# Mutating a nanobody against a Chroococcales putative restriction endonuclease domain

The target was a putative restriction endonuclease domain-containing protein from Chroococcales.

Target sequence: MCNNQTYEVFSSDLRVWIPEHKRGVYPDVMVITGDAIFNENRQDEIVNPCLIFEVLSPSTSSYDRGDKFLYYRSISYLKEYILVDQVNYFIEHYTKTENNQWLLQEYQDINDMIKLNSIDIDLKISDIYENISITK

Starting nanobody, numbered sequentially along the chain: EVQLVESGGGQVETGGSLRLSCQASGSISLIYRDAWFRQRPGKEREFVATISRSDGSTTYGSSVKGRFTISRDNAKSTVYLQMNSLKPEDTAVYYCYAKAIFGSSWGQGTQVTVSS

Backbone model:
């Protein structure tokens, strides 16, 4: 993979438009490689995230695993979808394959690393959870 | 959280050199881009240099390009700004800045004074 592309990371303040489902959503974190593609010349809404993080709350976890992921999968640019649980130390990492399939990897050990393939960066799971309160 | 601590500031004569350091601690694996900014007397904070964690690519402000070099030592979790051919107009408080997944952080700043 070529590493010379620029990327930008946005947290909660930029809306994603999903044309196929006519829905706008605010991911907790999204990554764009290259230039942002805005919906209909709007400066607040993009269509081309390549990676999305969602921090699961007890009230949203089934939606984030179900219908929201269905909507995100219609985004042709999207290559990775990461779900970070707030109840337990548990991360689900979905990666789109070249076969138009999605590979799920699960992580439960906070000493593990997770690789963001889209931007070639390794994150410590313990670092991810340092920024997220575990709800019990 | 990411904490940043700058060091290496001080006084230097016109034409001299100085190297600033920025030590990162905390959730440092979340950092995807590091940068230096500066605030000159009576001016707003301005961009100086940035380096990407993914490919090491760098970008510089026009007033420092060719004279300043940003670099990173991953083993020490430290970002550097090598400042050469310093001019009085480079006198400023220099700030380290890190963009991370889930947010960004600023250092407290280090004073650089270039005497004529």
């Amino acid at each position: 993979m070529c590493n010379n592309q620029t990327y930008e990371v946005f947290s909660s303040d930029l809306r994603v438009w999903i044309p196929e489902h006519k829905r706008g959503v605010y991911p907790d974190v999204m990554v764009i490689t290259g230039d942002a593609i805005f919906n209909e010349n709007r400066q607040d809404e993009i269509v081309n995230p390549c990676l999305i993080f969602e921090v699961l709350s007890p009230s949203t976890s089934s939606y984030d695993r179900g219908d929201k992921f269905l909507y995100y999968r219609s985004i042709s640019y999207l290559k990775e979808y990461i779900l970070v649980d707030q109840v337990n130390y548990f991360i689900e990492h979905y990666t789109k394959t070249e076969n138009n399939q999605w590979l799920l990897q699960e992580y439960q050990d906070i000493n593990d690393m997770i690789k963001l393939n889209s931007i070639d960066i390794d994150l410590k799971i313990s670092d991810i959870y340092e920024n997220i309160s575990i709800t019990k | 959280e990411v904490q940043l601590v700058e060091s290496g500031g001080g006084q230097v004569e016109t034409g001299g050199s100085l190297r600033l350091s920025c030590q990162a601690s905390g959730s440092i694996s979340l950092i995807y881009r590091d940068a230096w900014f500066r605030q000159r007397p009576g001016k707003e904070r301005e961009f100086v240099a940035t380096i990407s964690r993914s490919d090491g690519s760098t970008t510089y402000g026009s007033s420092v390009k060719g004279r300043f070099t940003i670099s990173r030592d991953n083993a020490k979790s430290t970002v550097y700004l090598q400042m050469n051919s310093l001019k009085p107009e480079d006198t400023a408080v220099y700030y380290c800045y890190a963009k991370a997944i889930f947010g960004s952080s600023w250092g407290q700043g280090t004073q650089v004074t270039v005497s004529s």

Nothing was measured experimentally; all structures and binding effects were computed predictions.

## Design 1: Y32→N, D55→E

In the binder's CDR1, Y32 lay against target Y7 and V9, its backbone hydrogen-bonded to Y7. D55, in CDR2, grazed target N4 and Q5. In terms of predicted binding, Y32→N with D55→E was a large step backward from the starting design, which remained the running best. The variant could not be placed reliably on the target. Loss of the aromatic packing seemed the likelier cause, though the mutations were not separated.

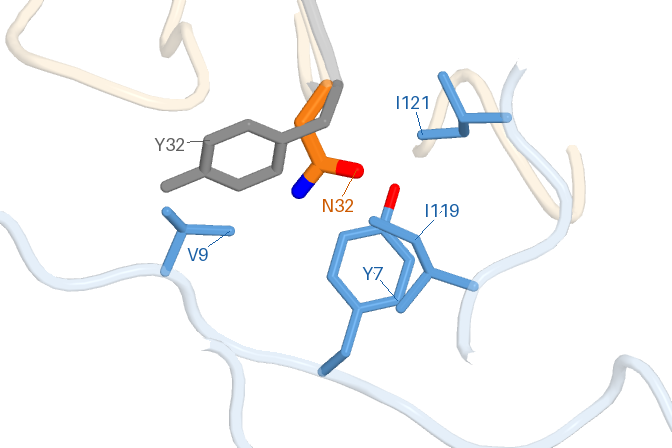
Y32→N laid onto the earlier pose, with the old side chain gray, the new one orange, and target Y7, V9, I119 and I121 blue. Only one of the repeated predictions is pictured each time, with dashes for its possible hydrogen bonds; only those that persist from model to model count as bonds in the text.

## Design 2: G26→Y, S29→M

In CDR1, G26 brushed target D127 and E130, while S29 sat against target L123 and K124 and hydrogen-bonded to D127 and the K124 backbone. Against the running best, G26→Y with S29→M was predicted to leave a far poorer binder. No trustworthy binding arrangement emerged. Methionine lacks serine's hydroxyl and tyrosine needs much more room than glycine, so either could have been responsible.

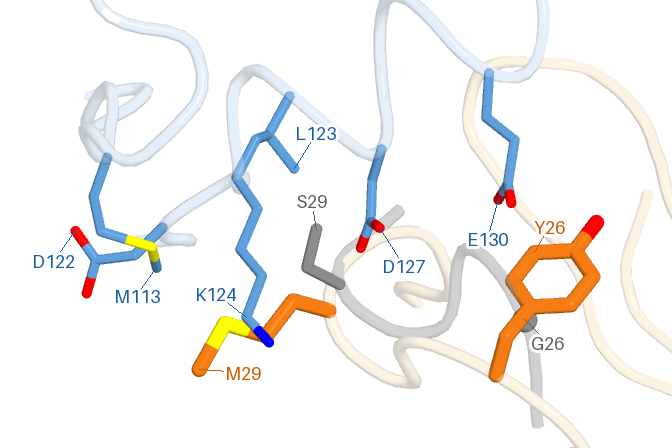
G26→Y and S29→M laid onto the earlier pose, near target L123, K124, D127 and E130.

## Design 3: R53→K

R53, in CDR2, made only glancing contact with target Y7 and I121. On this prediction, R53→K would make binding stronger, and the design became the running best. K53 had no lasting contact with the target, and binder S54 lost its packing against target Y7. The contacts did not explain the gain.

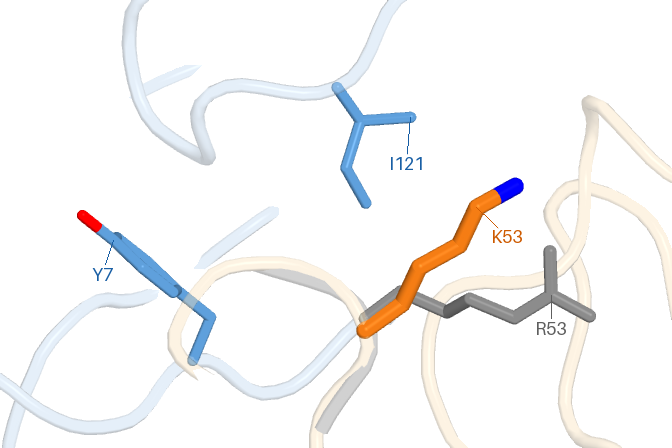
R53→K beside target Y7 and I121.

## Design 4: S29→N, I31→D

Binder S29 hydrogen-bonded to target K124 and D127, and its CDR1 neighbor I31 just reached target I121. For modelled binding, S29→N with I31→D was a major setback from the running best. The complex had no dependable geometry. Asparagine may have been too long to reproduce serine's bonds, or aspartate may have been unwelcome beside hydrophobic I121.

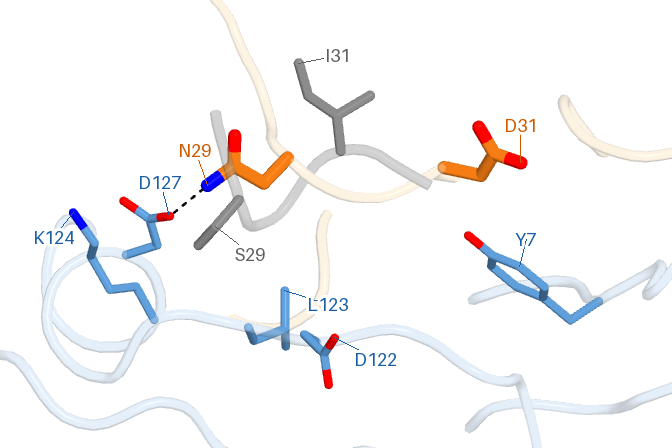
S29→N and I31→D with target Y7, L123, K124 and D127.

## Design 5: I28→V, G103→K

I28 in CDR1 lightly touched target D127, and G103 in CDR3 skimmed target S11. Against the running best, I28→V with G103→K was predicted to give a better binder, and both were carried forward alongside K53.

V28 still only grazed D127, and K103 found no stable partner. Elsewhere, the backbone of binder F102 gained a hydrogen bond to target S11, and binder S27 showed one to target N131 that came and went between designs. Replacing a flexible glycine may have steadied CDR3, but neither mutation could be credited alone.

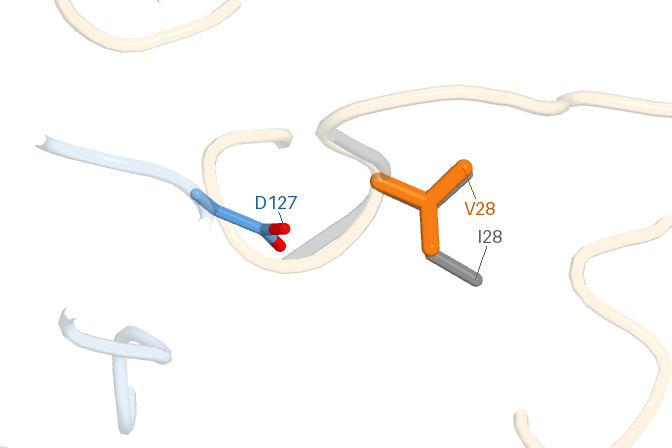
I28→V beside target D127.

## Design 6: S52→Y, D55→G

In CDR2, S52 scarcely reached target Y7, and D55 had no persistent contact. By this prediction, S52→Y with D55→G would strengthen binding, so both joined the running best.

Y52 rested against target T6 and Y7 and hydrogen-bonded to the Y7 backbone. Binder R33 gained a salt bridge to target E8, and binder S54 gained hydrogen bonds to the side chain and backbone of target D120. Tyrosine plausibly spanned a gap that serine could not, while any contribution from glycine remained unresolved.

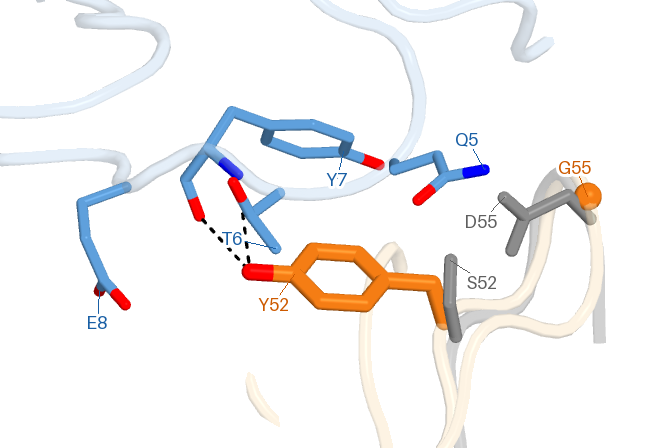
S52→Y and D55→G with target Q5, T6, Y7 and E8.

## Design 7: S29→D, F102→S

Binder S29 bonded to target K124 and D127. F102, in CDR3, nestled against target V29, I128 and N131, with its backbone bonded to S11. In terms of predicted binding, S29→D with F102→S fell far behind the running best. No convincing pose was found. An acid facing D127 and the removal of a large hydrophobic ring were both plausible causes.

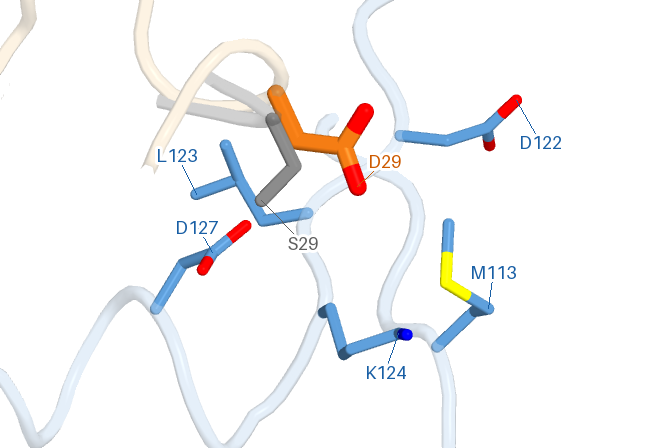
S29→D near target L123, K124 and D127.

## Design 8: S27→I

S27, in CDR1, lay against target D127 and hydrogen-bonded to E130. Against the running best, S27→I was predicted to leave a poorer binder. I27 contacted both acids but had no hydroxyl for the hydrogen bond. Binder F102 gained packing against target F53, which apparently did not make up for a nonpolar side chain on an acidic patch.

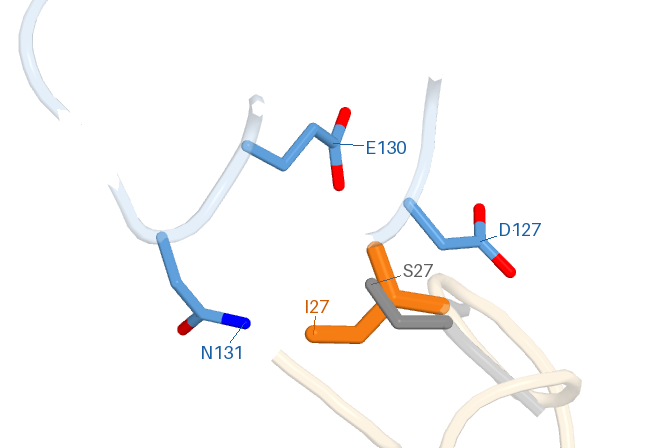
S27→I with target D127, E130 and N131.

## Design 9: S57→K

S57, in CDR2, had no consistent contact with the target. On this prediction, S57→K would make binding about the same, and it was not kept. K57 reached target T6, but a flexible side chain touching the rim of the site probably added little.

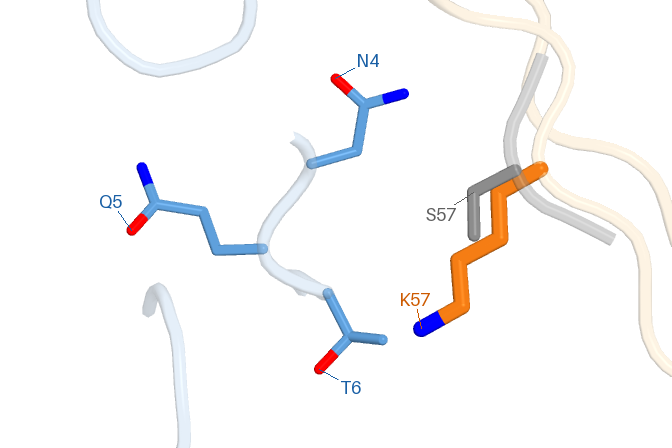
S57→K near target N4, Q5 and T6.

## Design 10: Y52→T

Binder Y52 covered target T6 and Y7 and bonded to the Y7 backbone. In computed binding, Y52→T was a step backward from the running best.

T52 hardly reached Y7, and the links from binder R33 to target E8 and from binder S54 to target D120 lost their salt bridge and hydrogen bonds. New contacts from binder E1 to target E130 and binder F102 to target F53 did not compensate. This single mutation isolated tyrosine's advantage, which probably came from its reach and its support of neighboring contacts.

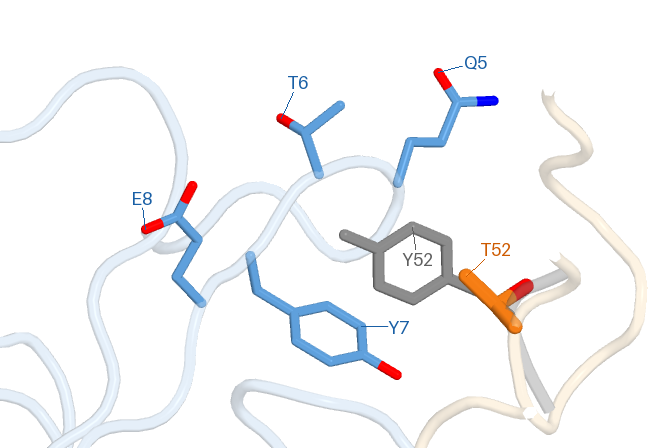
Y52→T with target Q5, T6, Y7 and E8.

## Design 11: Y32→D, S54→L

Binder Y32 leaned on target Y7 and V9, and binder S54 hydrogen-bonded to target D120. Compared with the running best, Y32→D with S54→L was predicted to yield a much poorer binder. The nanobody bound in a different pose, with D32 against target V9 and F10, and L54 against target F10 and L14. Losing the ring and the hydroxyl together may have removed supports for the earlier orientation.

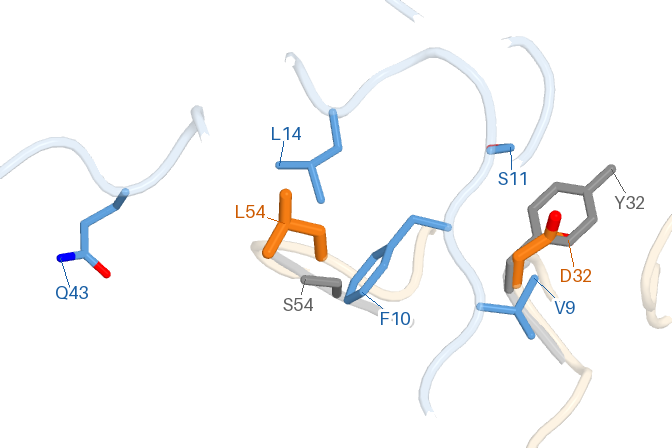
Y32→D and S54→L near target V9, F10 and L14, with the old binder laid onto the new pose.

## Design 12: V28→I, Y52→L

Binder V28 grazed target D127, while Y52 engaged target T6 and Y7. As modelled, V28→I with Y52→L would make binding weaker than in the running best.

I28 stayed marginal. L52 packed against target Q5 and Y7 without a hydrogen bond, and the binder lost its R33 salt bridge and S54 hydrogen bonds. Hydrophobic bulk alone seemed insufficient at position 52, although the reversion at 28 may also have contributed.

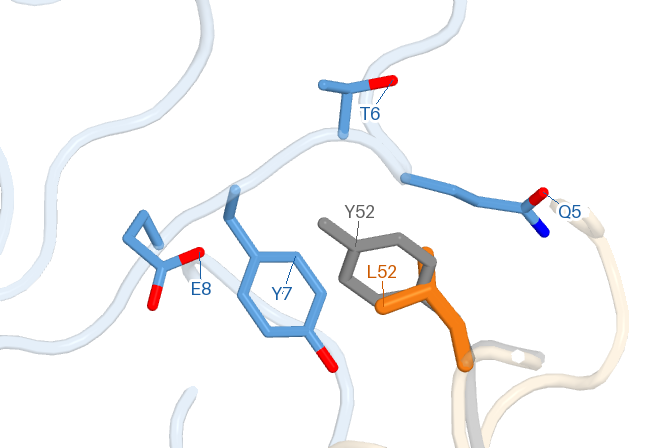
Y52→L beside target Q5, T6, Y7 and E8.

## Design 13: L30→R, Y52→T

L30, in CDR1, fitted against target L123, D127 and I128, and binder Y52 against target T6 and Y7. In terms of predicted binding, L30→R with Y52→T was a loss relative to the running best.

R30 kept L123 and D127 but lost I128 and formed no salt bridge. T52 only brushed Y7, and binder S54 lost its hold on target D120. Because Y52→T was unfavorable by itself, arginine's own effect was unclear.

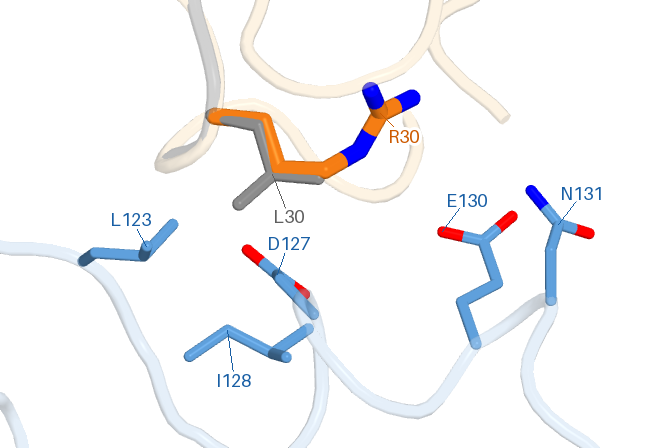
L30→R with target L123, D127 and I128.

## Design 14: L30→V

Binder L30 spanned target L123, D127 and I128. Against the running best, L30→V was predicted to produce a poorer binder. V30 retained only D127. New hydrogen bonds, from binder E1 to target E130 and from binder Y32 to the target V9 backbone, did not offset this. Valine was probably too short to reach the hydrophobic residues.

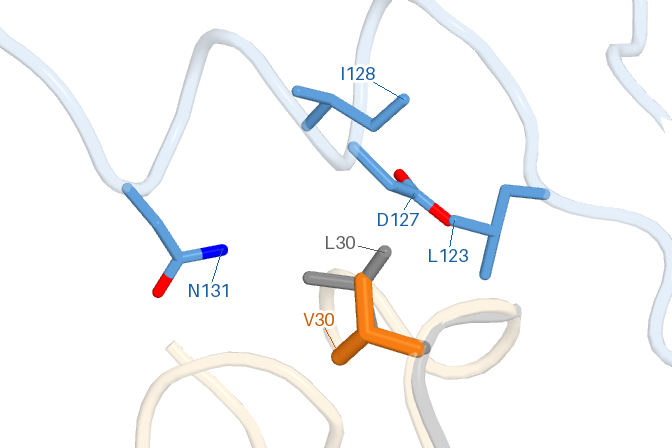
L30→V with target L123, D127, I128 and N131.

## Design 15: V28→T, Y52→S

Binder V28 was in faint contact with target D127, and Y52 lay along target T6 and Y7. On this prediction, V28→T with Y52→S would make binding much weaker than in the running best.

T28 still grazed D127, but S52 had no sustained contact, and the binder's R33 salt bridge and S54 hydrogen bonds disappeared. The contacts pointed to the missing tyrosine, though a polar residue at 28 might also have unsettled CDR1.

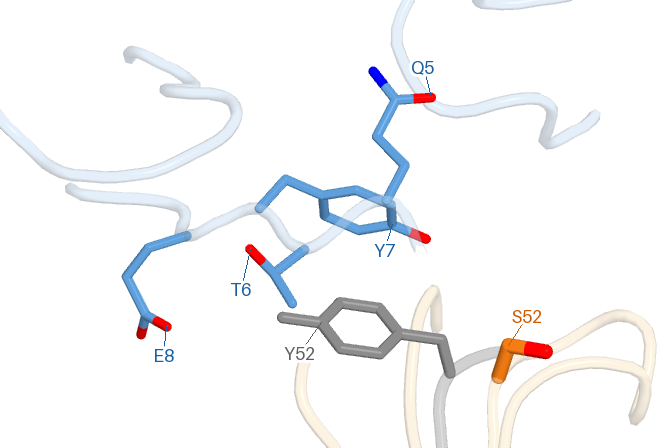
Y52→S with target Q5, T6, Y7 and E8.

## Design 16: I101→P, F102→N

In CDR3, I101 pressed against target V9, V29 and L123, and F102 against target V29, I128 and N131. For expected binding, I101→P with F102→N was a large step down from the running best. The binder's placement became uncertain. Together the mutations probably stripped away central hydrophobic packing, and proline may also have distorted the loop.

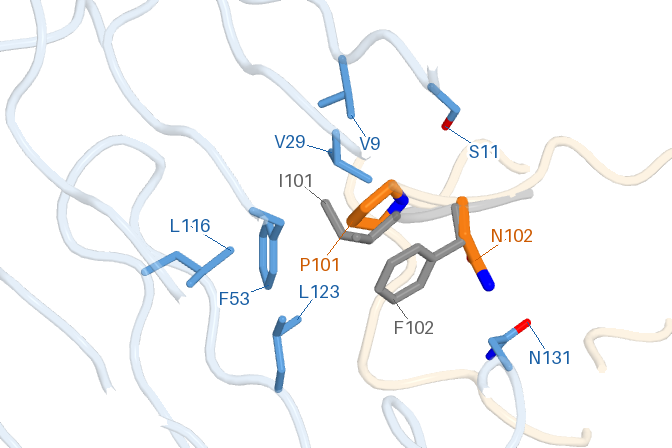
I101→P and F102→N laid onto the earlier pose, near target V9, V29, F53, L123 and N131.

## Design 17: Y52→L, K99→R

Binder Y52 contacted target T6 and Y7, and K99 in CDR3 formed a salt bridge with target E8. Set against the running best, Y52→L with K99→R was predicted to leave a weaker binder.

R99 preserved the salt bridge, while L52 kept only the packing against Y7. Binder S54 lost its contacts with target D120, although binder R33 gained a hydrogen bond to the Y7 backbone. Position 52 was the likelier source of the loss, but this was not isolated.

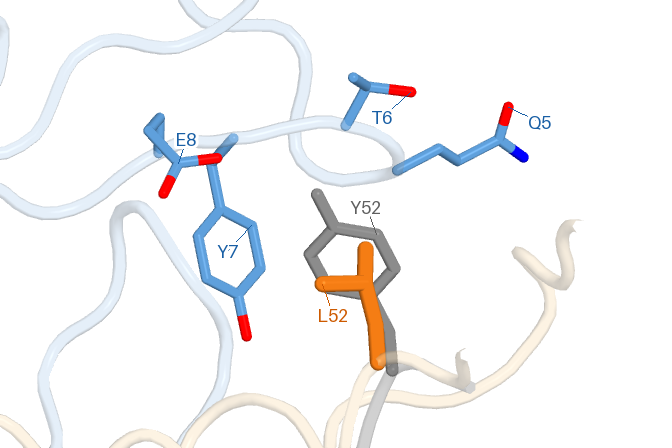
Y52→L near target Q5, T6, Y7 and E8.

## Design 18: S27→E, Y52→D

Binder S27 hydrogen-bonded to target E130, and binder Y52 to the target Y7 backbone. According to this prediction, S27→E with Y52→D would make binding far weaker than in the running best.

E27 bonded to target N131 but brought its negative charge close to E130. D52 merely grazed target N4. Binder Y32 gained packing against target I121, while the binder's R33 salt bridge and S54 hydrogen bonds were lost. Charge repulsion probably compounded the loss of tyrosine.

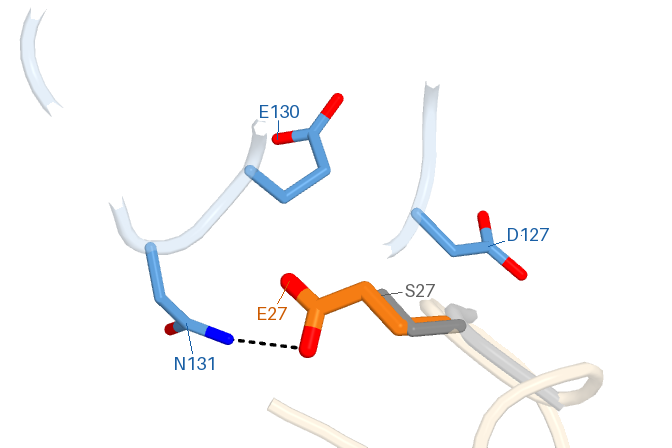
S27→E with target D127, E130 and N131.

## The best design and what the target wants

Design 6 was the overall best, carrying I28→V, S52→Y, R53→K, D55→G and G103→K. It was predicted to bind far better than the starting nanobody, with a confidently modelled interface.

Final sequence: EVQLVESGGGQVETGGSLRLSCQASGSVSLIYRDAWFRQRPGKEREFVATIYKSGGSTTYGSSVKGRFTISRDNAKSTVYLQMNSLKPEDTAVYYCYAKAIFKSSWGQGTQVTVSS

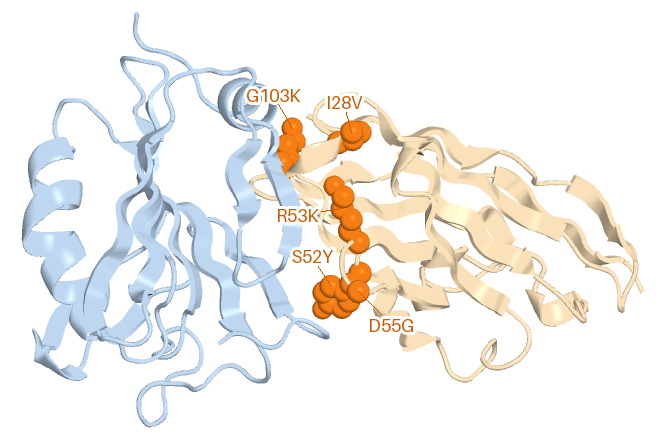
The final complex, with the target pale blue, the binder pale orange, and side chains that differ from the start as orange spheres.

The predictions favored substantial hydrophobic side chains at binder L30, I101 and F102, covering target V9, V29, L123 and I128. They also favored aromatic residues at binder Y32 and Y52 around target Y7. Single mutations supported L30 and Y52 directly, while the case for Y32, I101 and F102 rested on contacts and paired mutations.

Around that packing, the favored design used small hydrogen-bonding residues: binder S27 for target E130, S29 for target K124 and D127, and S54 for target D120. The S54 bonds vanished in every design that replaced Y52. Positive charges at binder R33 and K99 met target E8. Binder V28, K53, G55 and K103 came with predicted gains but made little direct contact.

The predictions argued against shortening binder L30, replacing Y52 with smaller side chains, or making S27 nonpolar. On the less direct evidence of paired mutations, they also disfavored replacing S29, placing acids opposite target D127 and E130, and trading the rings of Y32 or F102 for small polar groups.